Changing an antibody Fv against DDX59

The binder covers a largely helical surface of human DDX59, a probable ATP-dependent RNA helicase. Exposed leucines form a hydrophobic patch there, bordered by lysines and acidic residues on the helices and neighbouring loops.

Target sequence: NVRQIILWVEDPAKKKKLFEILNDKKLFKPPVLVFVDCKLGADLLSEAVQKITGLKSISIHSEKSQIERKNILKGLLEGDYEVVVSTGVLGRGLDLISVRLVVNFDMPSSMDEYVHQIGRVGRLGQNGTAITFINNNSKRLFWDIAKRVKPTGSILPPQLLNSP

Starting antibody Fv: VH: QVQLQESGPGLVKPSQTLSLTCTVSGYTFTDYWIHWVRQAPGQGLEWMGIINPSGGYTSYAQKFKDRLTISKDTSKNQVVLTMTNMDPVDTATYYCARLDFDFSGEYFDYWGHGTLVTVSS VL: DIVMTQTPLSLPVTPGEPASISCRASQSVSRYLNWYQQKPGQAPRLLIYYASNRATGIPPRFSGSGYGTDFTLTINNIESEDAAYYFCQQRSDYPLTFGEGTKVEIK

Folding the sequences together gives this model.
Amino acid sequence: NVRQIILWVEDPAKKKKLFEILNDKKLFKPPVLVFVDCKLGADLLSEAVQKITGLKSISIHSEKSQIERKNILKGLLEGDYEVVVSTGVLGRGLDLISVRLVVNFDMPSSMDEYVHQIGRVGRLGQNGTAITFINNNSKRLFWDIAKRVKPTGSILPPQLLNSP
Amino acid sequence: QVQLQESGPGLVKPSQTLSLTCTVSGYTFTDYWIHWVRQAPGQGLEWMGIINPSGGYTSYAQKFKDRLTISKDTSKNQVVLTMTNMDPVDTATYYCARLDFDFSGEYFDYWGHGTLVTVSS
Amino acid sequence: DIVMTQTPLSLPVTPGEPASISCRASQSVSRYLNWYQQKPGQAPRLLIYYASNRATGIPPRFSGSGYGTDFTLTINNIESEDAAYYFCQQRSDYPLTFGEGTKVEIK
Repeated sequence: NVRQIILWVEDPAKKKKLFEILNDKKLFKPPVLVFVDCKLGADLLSEAVQKITGLKSISIHSEKSQIERKNILKGLLEGDYEVVVSTGVLGRGLDLISVRLVVNFDMPSSMDEYVHQIGRVGRLGQNGTAITFINNNSKRLFWDIAKRVKPTGSILPPQLLNSP
Repeated sequence: QVQLQESGPGLVKPSQTLSLTCTVSGYTFTDYWIHWVRQAPGQGLEWMGIINPSGGYTSYAQKFKDRLTISKDTSKNQVVLTMTNMDPVDTATYYCARLDFDFSGEYFDYWGHGTLVTVSS
Repeated sequence: DIVMTQTPLSLPVTPGEPASISCRASQSVSRYLNWYQQKPGQAPRLLIYYASNRATGIPPRFSGSGYGTDFTLTINNIESEDAAYYFCQQRSDYPLTFGEGTKVEIK
């Protein structure tokens, strides 16, 4: 089962919020997947995670070869990487991995993508958490997010609930 | 103060290999990615490729992938562009630039002054 | 590759009046779009990053807007020094492509 947390985070504050999550002993449970909507952004954010937190981190996106993507995912499962930063369209093998924490640094462009991303969390006997950063850039999806998350009992940001 | 400076030959004969150097100072070389952009006389900007000096990761525009190599020399604080089989259409001003921002809202705008490379017999 | 299309390619302007330049991406680049100004013989100068944030030292008469595929650079109260070439660049996907450029000139 997946605990879905929605946080209101403006774009300039997203990096700091991510580091707070990765340093939070209650939330950080490797392996961790972080989703962004930009390939360059994935590369830069993974480097920042490693530099600032010391966690073993790398990026994955379609500009990396199939062999390289396979090795990265294997490394995530074997503990060579604690954090992998990925774009929303991952390479082969993602459907087979299971992680303890997903962070949607950028809200996906569709609810179908959101569901796929949070589906990487939690397997037999393990609890998992999906944290999603949201702001007005994703206003089109606010109704759909509320519809999905509200029944789970999670508290939604007032900025999302008060949006027309 | 942060500086980037391109250097290399101003004239290259067709079919020869171009080697340009971007020398940086004023910051820790491995902290920021560097990309190359060129501009033919009277024309627009064309992105060529990028390098992460920390690990050597590179990405190239498809147009250049068969003949372009971007490399680094950490001991000299340099990034080197090497492009084989030069042609007169490659005549351009070549710029190196430091990547200008990250997700934290930090922003940087550092470009070299550019160096004109003419490809002619 | 993501194609960036700028319109217009040439824009004559009158000092004191506003001007707008459009940039359209062939697929969504979210908010990862920069605007640059370039004067002859000089390197490009960053005006706007992340679609709408002014770079340090850029006058408030420059503003950017847009998200996804459609972006606009607006120059309010045109000054003579604003005559230059203007380029958009997407930063979402490799290669980090530029628009063709717009020449702004005083008429």

Numbering is sequential along each chain and follows no antibody scheme. Binder residues are marked heavy-chain or light-chain. All structures and binding outcomes here are computed, and none is measured in a laboratory.

Trial 1. Q: True or false: relative to the starting design, light-chain Tyr50Asp would favor binding. A: True, the prediction improves. Neither side chain at this CDR-L2 position keeps a contact with the target, so contacts do not explain the benefit of a small acid over an aromatic ring. The change is carried forward in the running best.

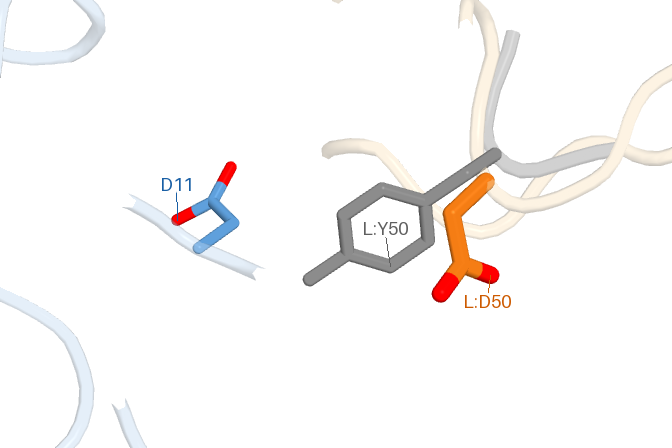
Light-chain Tyr50Asp near target Asp11, with the old side chain gray, the new one orange and the target blue. Throughout, dashed lines are the polar contacts of just the one model drawn; only those that persist from model to model count as bonds in the text.

Trial 2. Q: Is the binder worse than the running best after heavy-chain Glu106Tyr with light-chain Ser28Asp and Asn34Ala? A: Yes, it is predicted to bind worse. The CDR-H3 tyrosine rests against target Leu44, where the glutamate has no lasting contact, and neither CDR-L1 position engages the target before or after. Heavy-chain Phe101 loses its own contact with that leucine, so the new packing may merely replace the old. The changes are dropped.

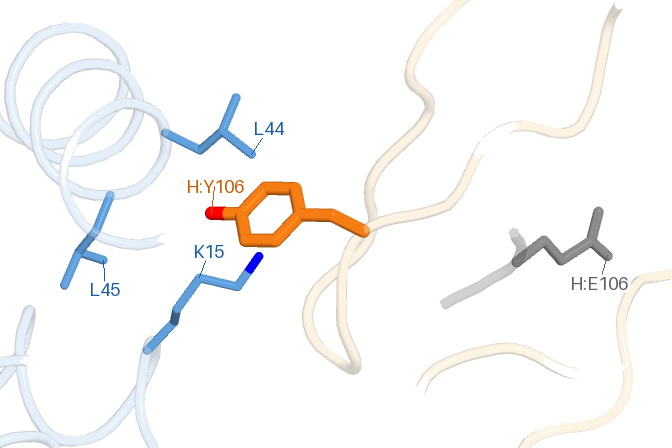
Heavy-chain Glu106Tyr with target Lys15, Leu44 and Leu45, the old binder overlaid on the new pose.

Trial 3. Q: Suppose I introduce light-chain Ser92Met. What happens to binding? A: Predicted binding decreases. The backbone of this CDR-L3 serine hydrogen-bonds to the backbone of target Lys39 and Leu40. Methionine keeps only the first bond and leans on target Asp37 and Cys38. Serine may be better suited to such a close approach of two backbones, and it stays.

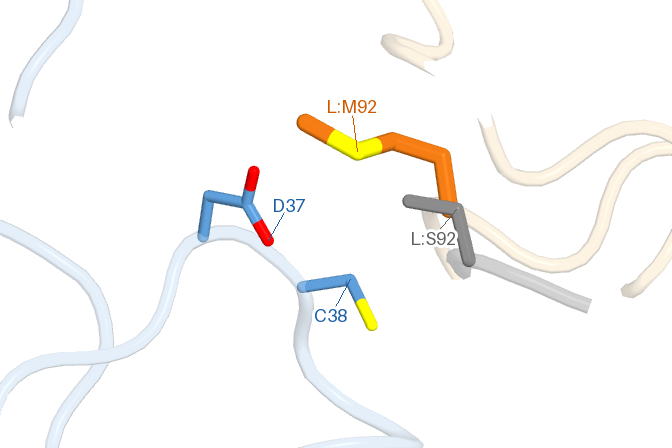
Light-chain Ser92Met beside target Asp37 and Cys38.

Trial 4. Q: True or false: heavy-chain Asp100His and Glu106Gln with light-chain Asn34Ala would improve on the running best. A: False; computed binding is about the same. Of the three positions, only the glutamine gains a contact, against target Leu44. Elsewhere, new hydrogen bonds reach target Glu63 and Lys15, while heavy-chain Asp31 loses its salt bridge to target Lys51. Gains and losses may cancel, and nothing is kept.

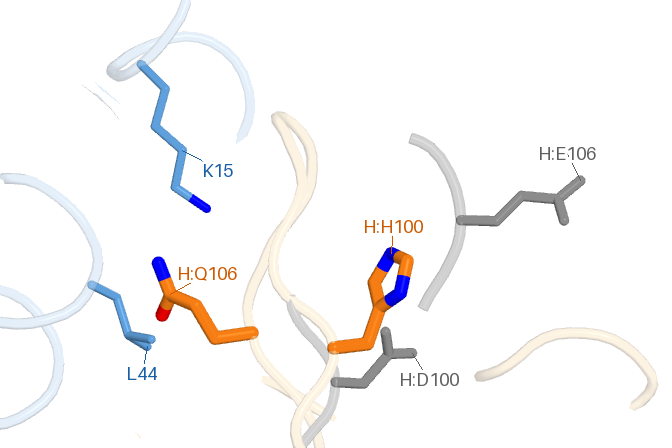
Heavy-chain Glu106Gln and Asp100His with target Lys15 and Leu44, the old binder overlaid on the new pose.

Trial 5. Q: Does heavy-chain Asp100Tyr make a worse binder than the running best? A: No, it is predicted to bind better. Neither residue holds a target contact, but heavy-chain Glu106, in the same loop, now forms a salt bridge with target Lys15 and lies against Leu44. Replacing the aspartate may let CDR-H3 settle more favorably, despite lost bonds to target Lys51 and Leu40. The tyrosine joins the running best.

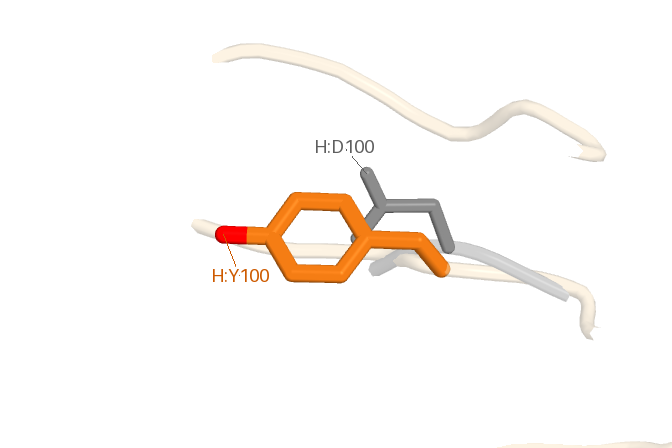
Heavy-chain Asp100Tyr, with no target residue near enough to draw.

Trial 6. Q: What happens if I introduce heavy-chain Phe101Trp with light-chain Asn34Ala and Asp50Gly? A: Modelled binding decreases. The larger CDR-H3 ring extends its contact from target Leu44 to Lys15 and Ala48 as well, but heavy-chain Phe103 leaves target Ile52. Neither light-chain position engages the target before or after. The loss cannot be assigned to one change, and all three are dropped.

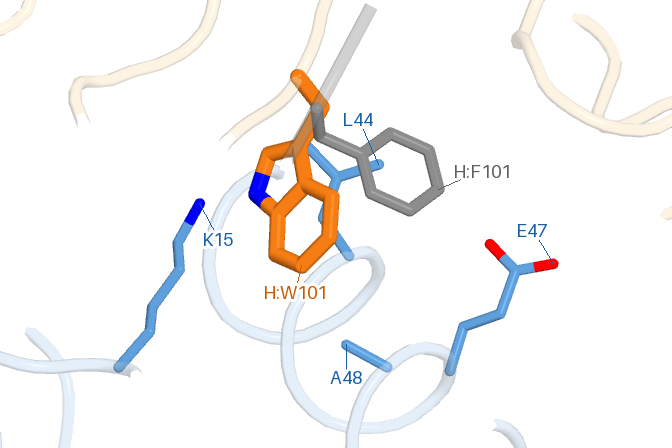
Heavy-chain Phe101Trp among target Lys15, Leu44, Glu47 and Ala48.

Trial 7. Q: True or false: relative to the running best, heavy-chain Ser104Phe with light-chain Ser30His and Tyr94Trp would favor binding. A: False; they are predicted to disfavor it. Heavy-chain position 104 only grazes target Pro12 either way. The histidine touches target Asp37 without serine's hydrogen bond. In CDR-L3, tryptophan still meets target Leu40 and Glu63 but loses tyrosine's contact with Lys39 and hydrogen bond to Asp43. Removing two hydroxyls that suit acidic partners may be the cost, and the running best stands.

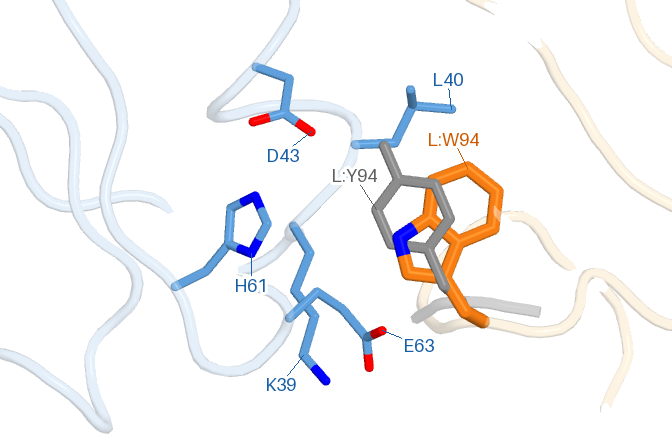
Light-chain Tyr94Trp with target Lys39, Leu40, Asp43, His61 and Glu63.

Trial 8. Q: Is the binder worse than the running best after heavy-chain Glu106Trp and light-chain Ser92Ala? A: Yes, far worse in the prediction. Tryptophan covers target Cys38, Gly41 and Leu44 but cannot make glutamate's salt bridge to Lys15. Alanine loses the backbone hydrogen bond to target Lys39, and heavy-chain Phe103 comes away from target Phe19 and Ile52. Disturbing both CDR3 loops probably outweighs the added packing, and neither change is kept.

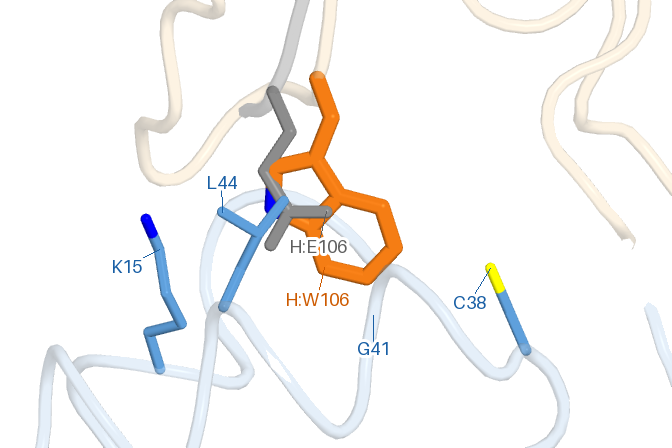
Heavy-chain Glu106Trp with target Lys15, Cys38, Gly41 and Leu44.

Trial 9. Q: Say I introduce heavy-chain Leu99Gly and Tyr100Asp. How does binding respond? A: It is expected to decrease. The leucine sits against target Leu40 and Leu44, and glycine has no side chain to cover that hydrophobic patch. The binder shifts, and heavy-chain Trp33 loses its hydrogen bond to target Glu47. The second change involves no direct contact but undoes an earlier gain, so both may contribute. Both are discarded.

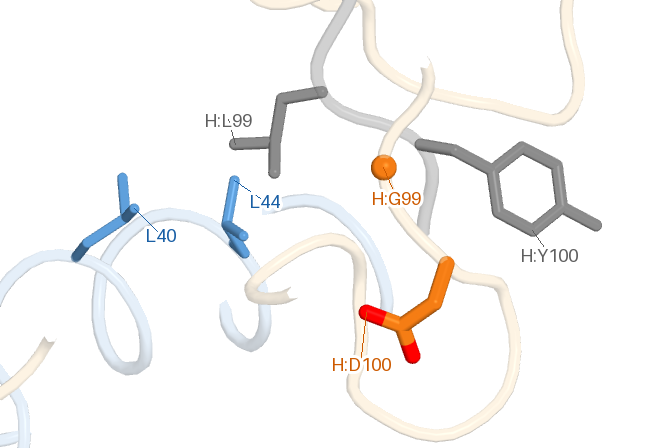
Heavy-chain Leu99Gly and Tyr100Asp with target Leu40 and Leu44.

Trial 10. Q: True or false: heavy-chain Tyr57Arg with light-chain Asn34Ala and Asn53Tyr would improve on the running best. A: True, predicted binding is stronger. In CDR-H2, a tyrosine that just brushes target Asp43 becomes an arginine that pairs with target Glu68, though near the like-charged Lys64. The new CDR-L2 tyrosine gains a contact with target Pro12, while the alanine, like its predecessor, makes none. Heavy-chain Phe101 also reaches target Lys15 and Ala48. This trial cannot divide the credit, and all three changes are carried forward.

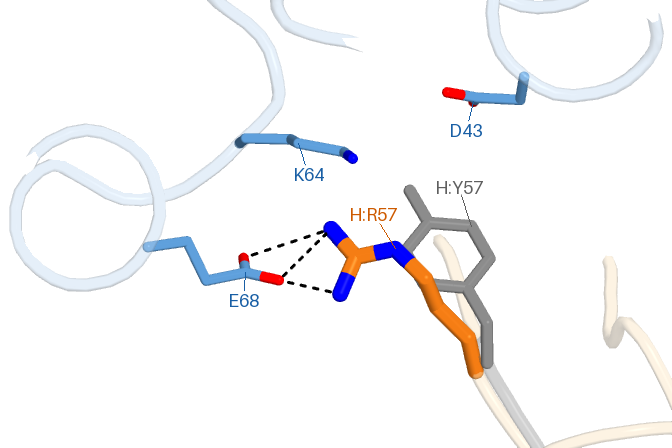
Heavy-chain Tyr57Arg with target Asp43, Lys64 and Glu68.

Trial 11. Q: Do heavy-chain Ile50Phe and light-chain Ser92Trp leave the binder worse than the running best? A: Yes, it is modelled as binding worse. Phenylalanine loses isoleucine's faint touch on target Leu40. Tryptophan lies against target Asp37 and Cys38 but gives up serine's backbone bond to Lys39, and heavy-chain Trp33 loses its bond to target Glu47. The added bulk may upset these polar contacts, and the pair is dropped.

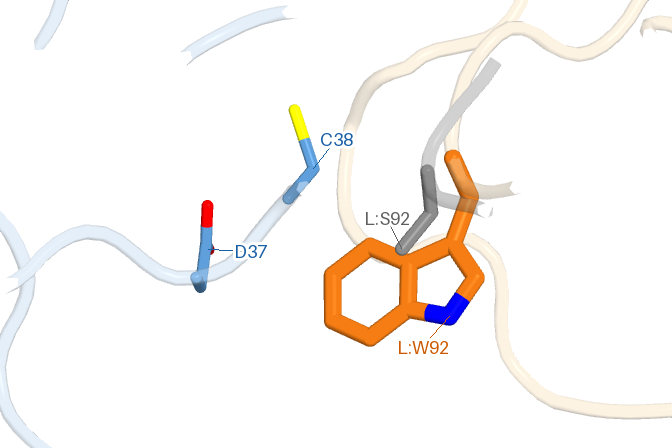
Light-chain Ser92Trp beside target Asp37 and Cys38.

Trial 12. Q: What happens to binding if I introduce heavy-chain Arg57Tyr and light-chain Tyr53Asn? A: Predicted binding stays about level. These reversions remove the salt bridge to target Glu68, the like-charge approach to Lys64 and the ring contact with Pro12, which heavy-chain Ser104 now touches. Only light-chain Asn34Ala remains from trial 10, suggesting that it supplies much of that gain indirectly. The running best is unchanged.

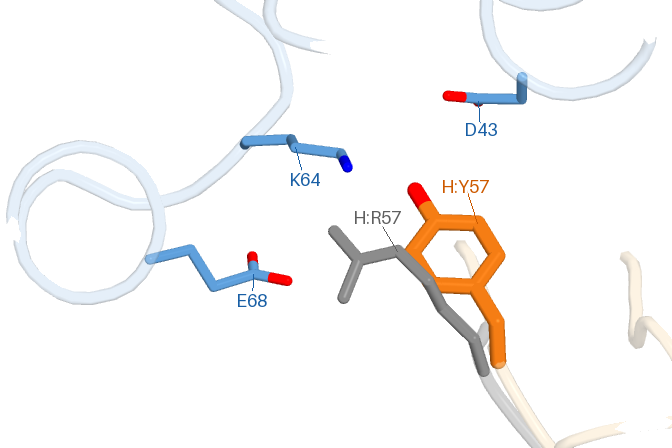
Heavy-chain Arg57Tyr with target Asp43, Lys64 and Glu68.

Trial 13. Q: True or false: relative to the running best, heavy-chain Glu106Met with light-chain Ser30His and Arg31Tyr would favor binding. A: False; computed binding weakens. Methionine meets target Gly41 and Leu44 but loses the salt bridge to Lys15. Histidine keeps a hydrogen bond to target Asp37. Tyrosine trades arginine's salt bridges with target Asp11 and Asp106 for packing and hydrogen bonds to Lys14 and Asp106. Neutral contacts appear not to repay the lost charge pairs, and the changes are dropped.

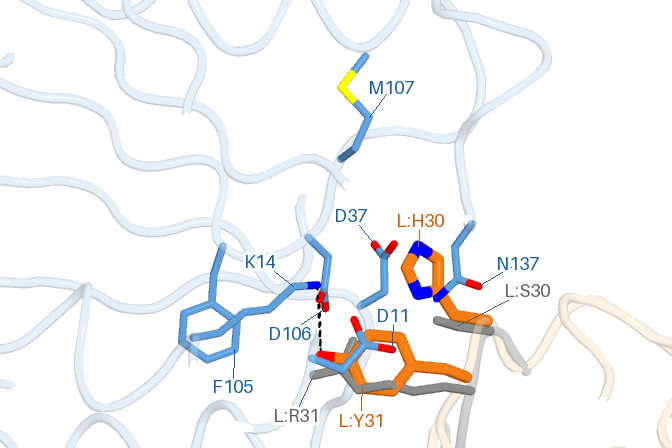
Light-chain Arg31Tyr and Ser30His with target residues including Asp11, Lys14, Asp37 and Asp106.

Trial 14. Q: Is the binder worse than the running best after heavy-chain Arg57Tyr and Tyr100His with light-chain Tyr53Asn? A: No, it is predicted to bind about the same. The reversions again give up contacts with target Glu68 and Pro12, and neither ring at heavy-chain position 100 engages the target. Comparison with trial 12 suggests that histidine serves about as well as tyrosine there. The running best stands.

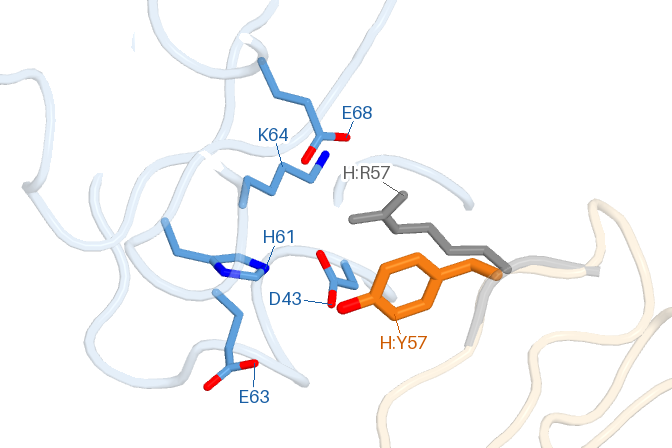
Heavy-chain Arg57Tyr with target Asp43, His61, Glu63, Lys64 and Glu68.

Trial 15. Q: Suppose I introduce heavy-chain Arg57Tyr with light-chain Asp50Gly and Tyr53Asn. What happens? A: Predicted binding decreases. The salt bridge to target Glu68 goes, although asparagine keeps the contact with target Pro12. Only Asp50Gly separates this design from that of trial 12, making it the likely cause. Neither residue at that position holds the target, but heavy-chain Trp33 and Leu99 lose target Leu40 and Leu44 respectively, suggesting an indirect effect. Nothing is kept.

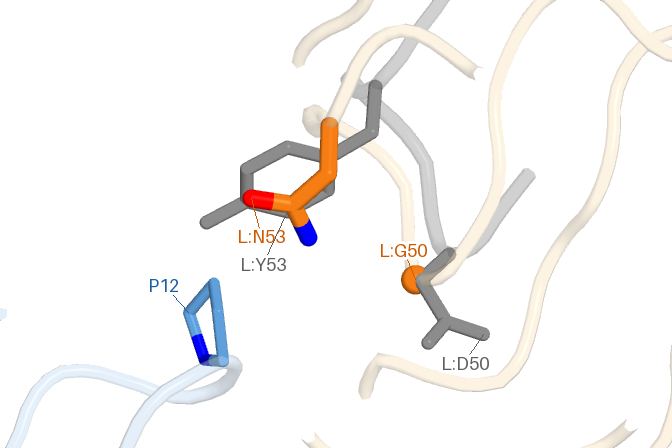
Light-chain Tyr53Asn and Asp50Gly with target Pro12.

The overall best design comes from trial 10 and is predicted to bind far better than the start, with a confidently modelled interface. It carries heavy-chain Tyr57Arg and Asp100Tyr and light-chain Asn34Ala, Tyr50Asp and Asn53Tyr.

Final sequence: VH: QVQLQESGPGLVKPSQTLSLTCTVSGYTFTDYWIHWVRQAPGQGLEWMGIINPSGGRTSYAQKFKDRLTISKDTSKNQVVLTMTNMDPVDTATYYCARLYFDFSGEYFDYWGHGTLVTVSS VL: DIVMTQTPLSLPVTPGEPASISCRASQSVSRYLAWYQQKPGQAPRLLIYDASYRATGIPPRFSGSGYGTDFTLTINNIESEDAAYYFCQQRSDYPLTFGEGTKVEIK

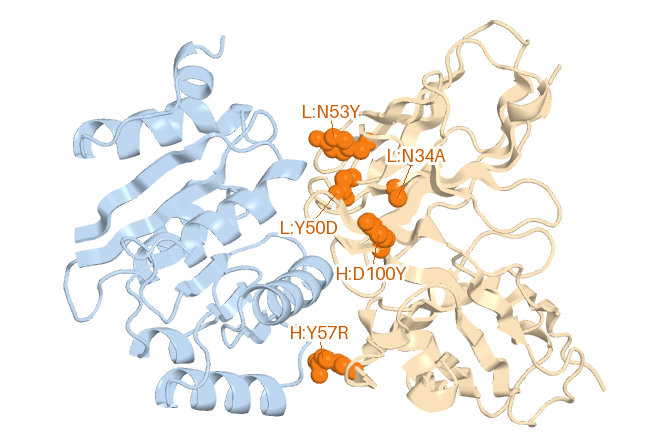
The final complex, with the target pale blue, the binder pale orange and side chains that differ from the start as orange spheres.

The predictions favor hydrophobic cover for target Leu40 and Leu44 from heavy-chain Trp33, Leu99 and Phe101, with heavy-chain Phe103 against target Phe19 and Ile52. Around that patch they favor matched polar partners: acidic heavy-chain Glu106 for target Lys15, basic light-chain Arg31 for target Asp11 and Asp106, the hydroxyls of light-chain Ser30 and Tyr94 for target Asp37 and Asp43, and light-chain Ser92 against the backbone of target Lys39. Much of this evidence comes from combined changes.

Away from direct contact, they favor light-chain Asp50, probably light-chain Ala34, and tyrosine or histidine at heavy-chain position 100. They disfavor designs that put glycine at heavy-chain position 99 or light-chain position 50, replace light-chain Ser92, or trade salt bridges and hydrogen bonds for hydrophobic bulk.